Student: The target is an Lrp/AsnC family transcriptional regulator from a Nitrososphaeria archaeon: MTVYAYILLRCRMGKLKDVISEVQKIENVKAAYPVTGRFDAVIEVEAEDIKKLSSLVIERIQVIEGVERTETLLSLG

The starting nanobody, numbered sequentially, is: DVQLVESGGGLVQPGGSLRLSCAASGDTSGIDTTGWYRQAPGKQRELVATISSDGSTKYADSVKGRFTISRDNAKNTVYLQMNSLRPEDTAVYYCNAREFYGGIPLGGYWGQGTLVTVSS

The two are predicted to dock like this:
């Protein structure tokens, strides 16, 4: 029932610290890691189900100022 | 990847009209929902309108009856027709596209934004 996911974030230049700060205010967010490569951060999340995960990404994470792109990696176990 | 390019913003007087365009390129076959958000200075980005792959639309209450979202699938372009514009519609307008698989939001993309200024 509980689902776990990693949300990859690409951020506009200069916005990474602010985005990390905002993401960490979300209770479903378990950790937020700045990274190198094609994305700027990896966000560990958990949700009660896939519908709740979708709402979290769409309504809480993607709308944070400075987020340019998101990609969801659902944990398979 | 999907790239989104907004256009059509500008300066317009109250009561005027503008049409915004969001042209999508890249691998768009997985896009389920495209929409417009806006952000005024000092405010959070807010939803304006969405159009889903099945053609259903949603609008923020503040724009219902004045704005219309539409899609041209042949051009991979989504439009926002904005009529009866008001000063409070002044904002940077951003296009957003979302990919879904089995209810999972696989990807989300933003454009760079286009500025709309409504003033006399």
């Amino acid at each position: 029932m509980t689902v776990y996911a990693y949300i990859l974030l690409r951020c506009r230049m200069g916005k990474l610290k602010d985005v990390i700060s905002e993401v960490q205010k979300i209770e479903n967010v378990k950790a937020a890691y700045p990274v190198t490569g094609r994305f700027d951060a990896v966000i560990e999340v958990e949700a009660e189900d896939i519908k709740k995960l979708s709402s979290l990404v769409i309504e809480r994470i993607q709308v944070i100022e400075g987020v340019e792109r998101t990609e969801t990696l659902l944990s398979l176990g | 990847d999907v790239q989104l390019v907004e256009s059509g913003g500008g300066l317009v007087q109250p009561g005027g009209s503008l049409r915004l365009s969001c042209a999508a390129s890249g691998d768009t076959s997985g896009i389920d929902t495209t929409g417009w958000y806006r952000q005024a200075p000092g405010k959070q980005r807010e939803l304006v309108a969405t159009i889903s792959s099945d053609g259903s639309t949603k609008y923020a209450d503040s724009v219902k009856g004045r704005f219309t979202i539409s899609r041209d699938n042949a051009k991979n372009t989504v439009y926002l027709q904005m009529n009866s514009l008001r000063p409070e519609d002044t904002a940077v307008y951003y296009c957003n596209a979302r990919e879904f698989y089995g209810g999972i939001p696989l990807g989300g993309y933003w454009g760079q934004g286009t500025l709309v200024t409504v003033s006399s």

Tutor: All structures and binding outcomes here are computed predictions, not measurements.

Student: Do R98D and P105A, in the binder's CDR3 loop, improve binding?

Tutor: No, predicted binding is far worse. In the parent, R98 rests on target I58, while P105 lies against target S54 and V57 and hydrogen-bonds to T72 through its backbone. The new design has no reliable placement, and either change could be responsible.

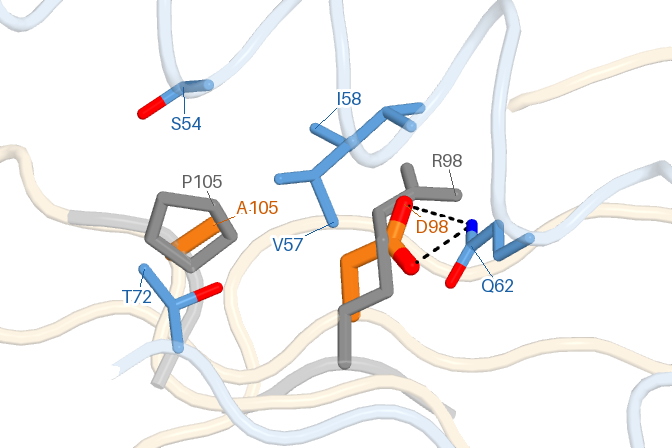
R98D and P105A near target S54, V57, I58, Q62 and T72, with old side chains gray, new ones orange and target residues blue. The close-ups each come from a single predicted structure, whose polar contacts are dashed; a bond that most other predictions lack is treated as absent in the text.

Student: What does N96P, also in CDR3, do to the strength of the complex?

Tutor: Nothing notable is predicted. Proline gives up N96's hydrogen bond to target Q62, and the binder shifts. Its F100 leaves target I58, but its E99 gains a salt bridge to target R69, which may help compensate.

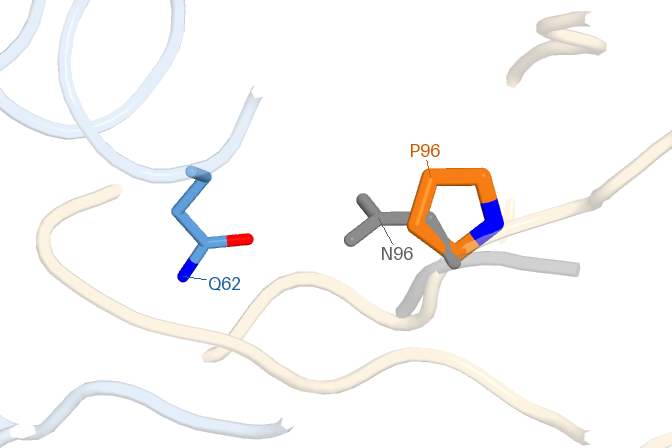
N96P beside target Q62.

Student: Does N96H leave affinity intact?

Tutor: No, predicted affinity drops sharply, and no dependable binding arrangement emerges. Since proline is tolerated without the bond to target Q62, histidine's bulk is a likelier problem than losing that bond.

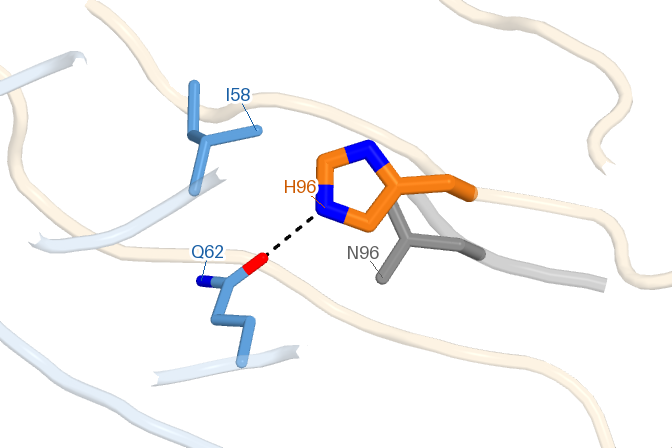
N96H near target I58 and Q62.

Student: Is the binder worse than the parent after G108S in CDR3?

Tutor: No, it is predicted to bind about the same. Serine keeps glycine's backbone hydrogen bonds to target T70 and adds side-chain bonds to T70 and Q62. Binder P105 loses touch with target V57, perhaps offsetting the gain.

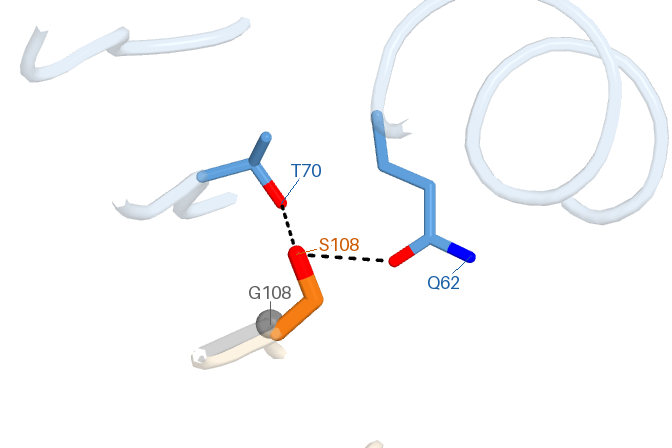
G108S with target Q62 and T70.

Student: Do F100L and G108R together represent an improvement?

Tutor: No, a large predicted regression, with no trustworthy placement. In the parent, F100 covers target I58 and G108 lies against the target strand at T70. Arginine may be too big where serine fits, but losing the aromatic ring could also matter.

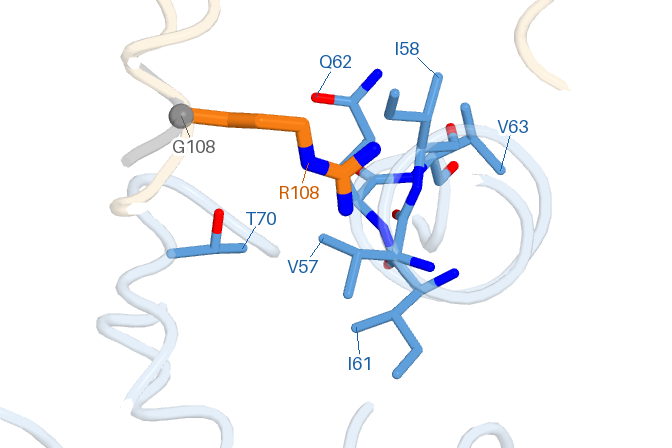
G108R laid onto the parent's pose, near target V57, I58, I61, Q62, V63 and T70.

Student: Does R98N make this a weaker binder?

Tutor: No, a stronger one in the predictions, and it becomes the parent. Asparagine keeps arginine's contact with target I58 and adds a hydrogen bond to Q62, while binder framework residue Y37 loses its own bond to Q62. A short, neutral amide seems to suit this spot.

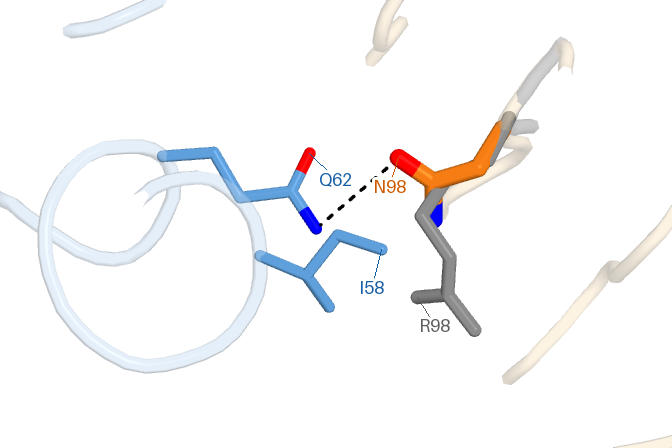
R98N with target I58 and Q62.

Student: Do N96S and G103A, both in CDR3, improve binding?

Tutor: No, the prediction is roughly neutral, so neither is kept. Serine drops the bond to target Q62, again suggesting that N96 is replaceable. Alanine, like glycine, only grazes target I50. Nearby, binder P105 gains contact with target L53 but loses its bond to T72.

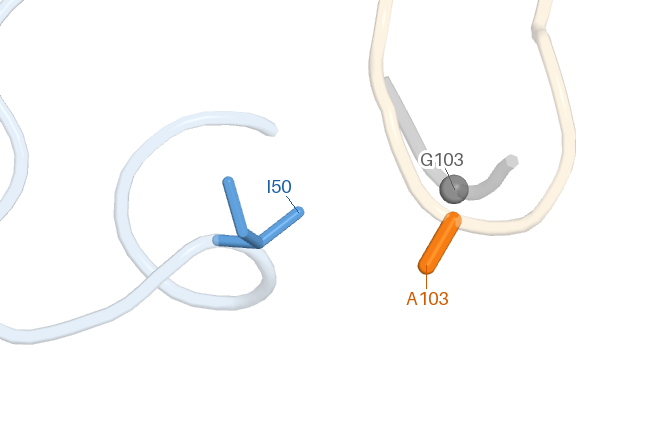
G103A beside target I50.

Student: What do L106E and Y109N in CDR3 do to the complex?

Tutor: They are predicted to weaken it. E106 forms a salt bridge with target R69, but sits near the like-charged E71 and loses leucine's backbone bond to T72. N109 gives up tyrosine's packing and hydrogen bond with R69. Binder G108 also loses its backbone pairing with target T70, so the new salt bridge probably cannot repay a loosened strand.

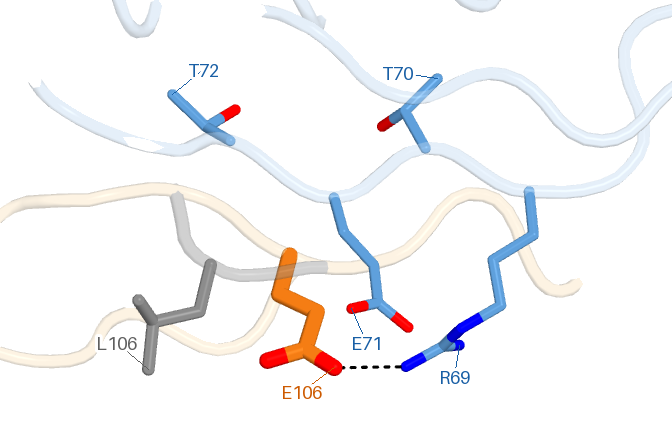
L106E with target R69, T70, E71 and T72.

Student: Do N96Y and F100N leave affinity intact?

Tutor: No, predicted affinity falls steeply, and the binder finds no convincing position. The parent's N96 bonds to target Q62 and its F100 lies on I58. Tyrosine may crowd the site as histidine seems to, and polar asparagine is a poor partner for isoleucine, but their effects cannot be separated.

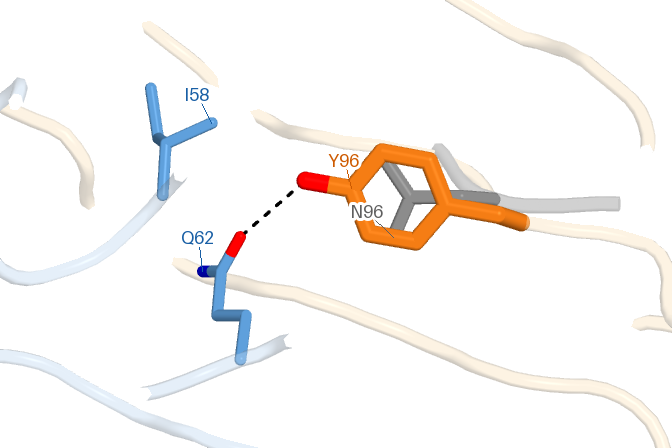
N96Y near target I58 and Q62.

Student: Is the binder worse after I104L and G107S in CDR3?

Tutor: No, it is predicted to bind far better, and both changes carry forward. Position 104 trades target I50 and L74 for L53 and T72. Serine hydrogen-bonds to target E71, which glycine hardly reaches. Binder G103 also gains a backbone bond to target S54, and P105 meets I58 as N98 leaves it. The loop seems better seated, though neither change can claim sole credit.

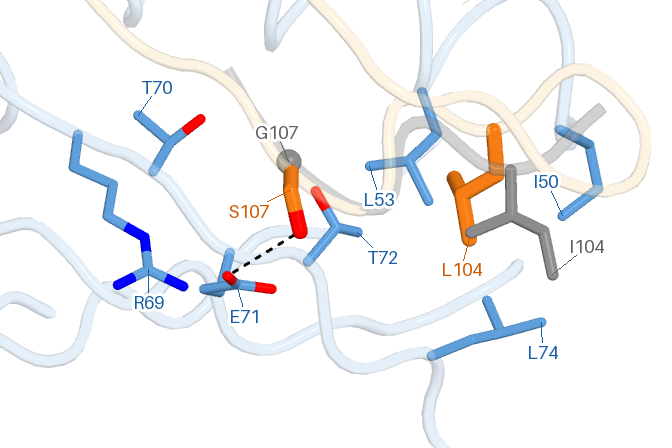
I104L and G107S with target I50, L53, R69, T70, E71, T72 and L74.

Student: Does G103D represent an improvement?

Tutor: Yes, a predicted improvement, giving a new parent. Glycine's backbone bond to target S54 goes, and aspartate settles against K51. Their opposite charges may help, although no salt bridge appears. Binder L104 also moves from target L53 to L74, and G108 regains a backbone bond to T70.

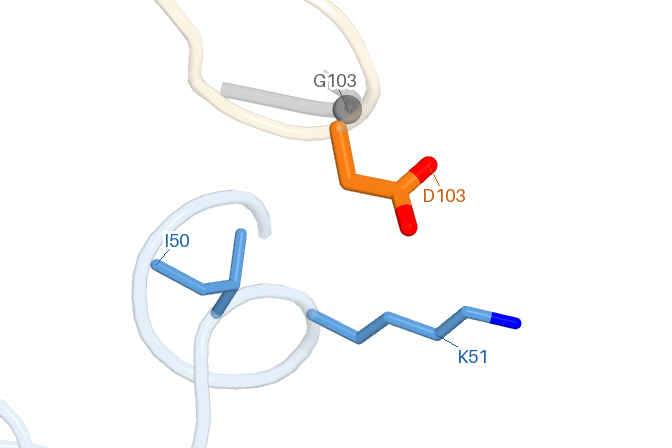
G103D beside target I50 and K51.

Student: Do P105E and L106P make this a weaker binder?

Tutor: Yes, much weaker by prediction, with no credible placement. Glutamate puts a charge where P105 meets target S54, V57 and I58, a largely nonpolar patch. Proline lacks a backbone NH, which could break L106's pairing with target T72. Either might be enough.

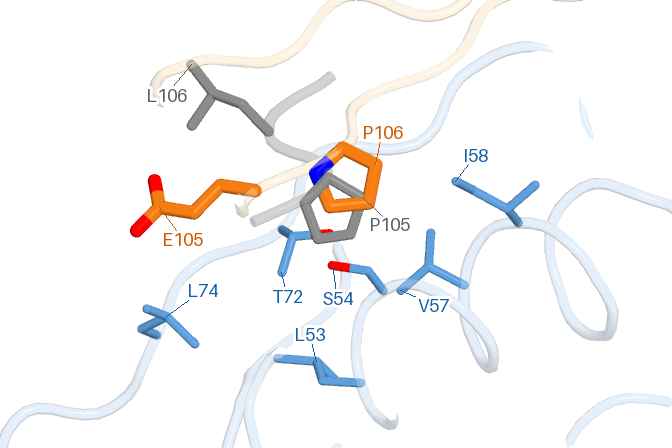
P105E and L106P near target L53, S54, V57, I58, T72 and L74.

Student: Do D103Y and L106N improve binding?

Tutor: No, they make predicted binding worse. Tyrosine still leans on target K51 and adds a backbone bond to S54, and asparagine keeps the backbone bond to T72. Binder L104 does lose contact with target T72. These contacts explain little, though the loss of aspartate's charge or leucine's nonpolar side chain could matter.

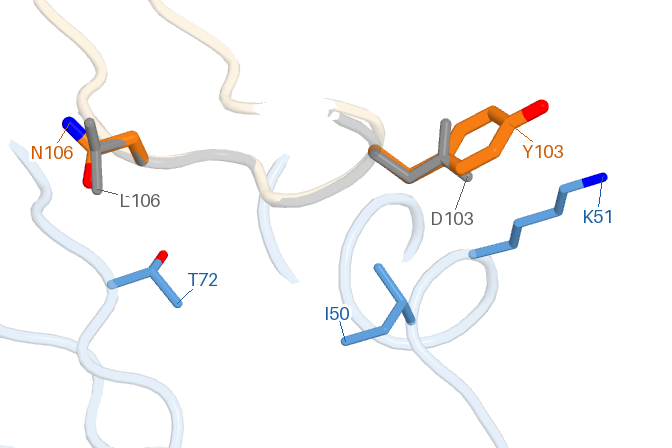
D103Y and L106N with target I50, K51 and T72.

Student: What does L104P do to the strength of the complex?

Tutor: It weakens the modelled complex greatly. Proline keeps leucine's contacts with target T72 and L74 and adds I50, L53 and S54. Yet binder D103 leaves target K51, and N96 loses its bond to Q62. Proline's rigid backbone may distort the loop, so touching more residues need not help.

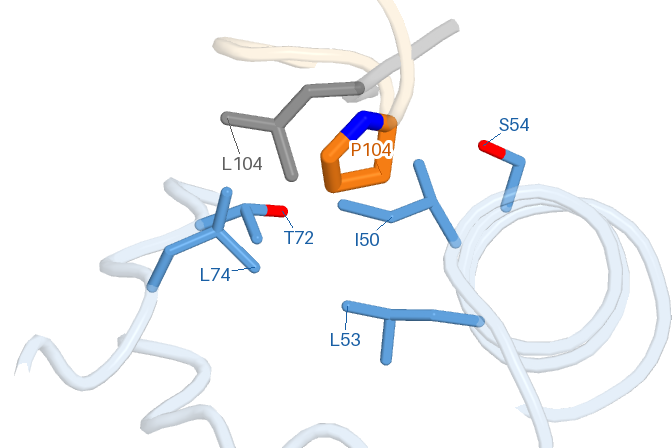
L104P among target I50, L53, S54, T72 and L74.

Student: Do D54G in the binder's CDR2 and Y101F in CDR3 leave affinity intact?

Tutor: Yes, predicted affinity is intact. Neither position makes lasting contact with the target before or after, which probably explains it. The parent stays.

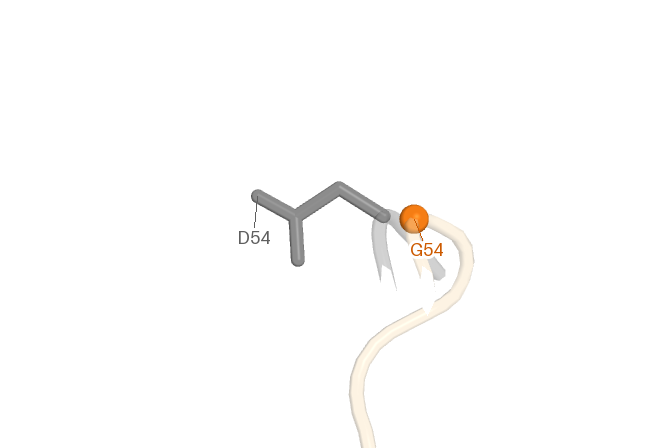
D54G, with no target residue close enough to draw.

Student: Is the binder worse after P105L and S107R?

Tutor: No, it is predicted to bind better, and this becomes the parent. Leucine keeps proline's contacts with target S54, V57, I58 and T72, and adds a backbone bond to S54, plausibly through its free NH. Arginine replaces serine's hydrogen bond to target E71 with packing and a salt bridge. Both look suitable, but their shares are unknown. Meanwhile, binder N96 loses target Q62 and L104 loses T72.

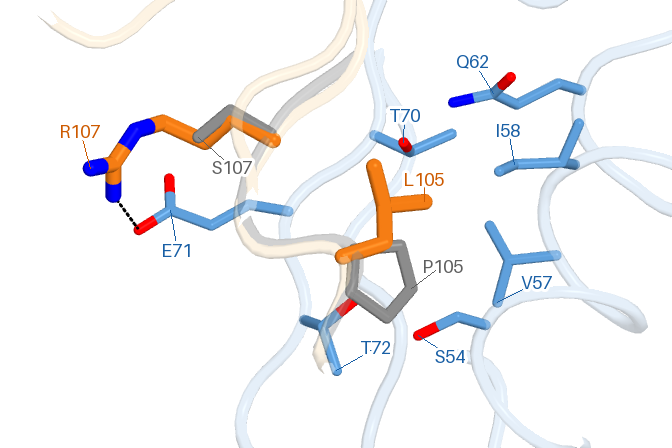
P105L and S107R with target S54, V57, I58, Q62, T70, E71 and T72.

Student: Does N98L represent an improvement?

Tutor: No, predicted binding is neither better nor worse, so N98 stays. Leucine swaps the hydrogen bond to target Q62 for contact with I58. Binder Y37 and N96 then bond to Q62, apparently covering the loss.

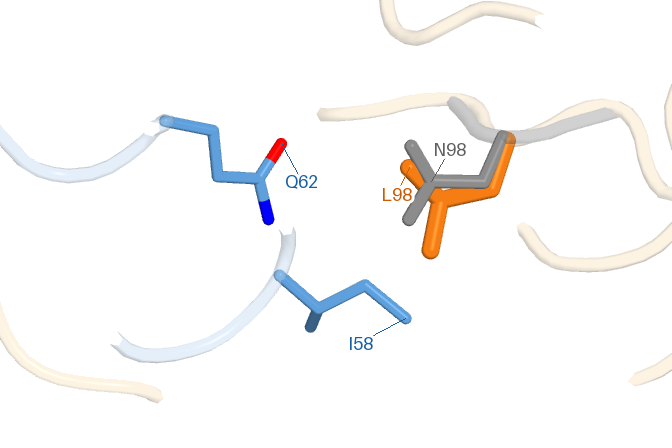
N98L with target I58 and Q62.

Student: Which design is best overall?

Tutor: The one carrying R98N, G103D, I104L, P105L and G107R, which is predicted to bind far better than the start: DVQLVESGGGLVQPGGSLRLSCAASGDTSGIDTTGWYRQAPGKQRELVATISSDGSTKYADSVKGRFTISRDNAKNTVYLQMNSLRPEDTAVYYCNANEFYGDLLLRGYWGQGTLVTVSS

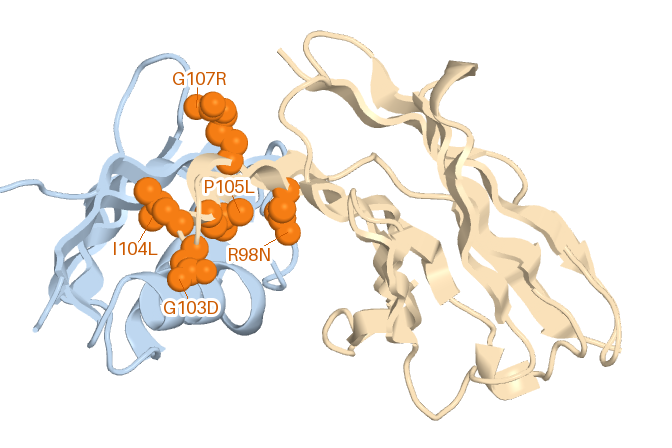
The final complex, with the target pale blue, the binder pale orange and side chains that differ from the start as orange spheres.

Student: What does this target want from a binder?

Tutor: The predictions favor a binder that pairs its backbone with the target's strand: L106 with T72, G108 with T70, and framework W110 with E68. Binder Y109 lies against target R69 alongside.

They also favor nonpolar side chains over the target's helix and the neighboring strand: binder F100 on I58, L104 on I50 and L74, and L105 on V57 and I58. Complementary charges seem to suit the edges, with binder D103 by target K51 and R107 at E71, though the arginine is never tested alone. Target Q62 accepts various hydrogen-bond partners, and binder position 98 does about equally well with asparagine or leucine.

In the binder, the predictions argue against bulky aromatics at 96 and proline at 104. Less certainly, because they come in paired changes, they also disfavor acidic residues at 98 or 105, a large residue at 108, and replacing F100 or L106.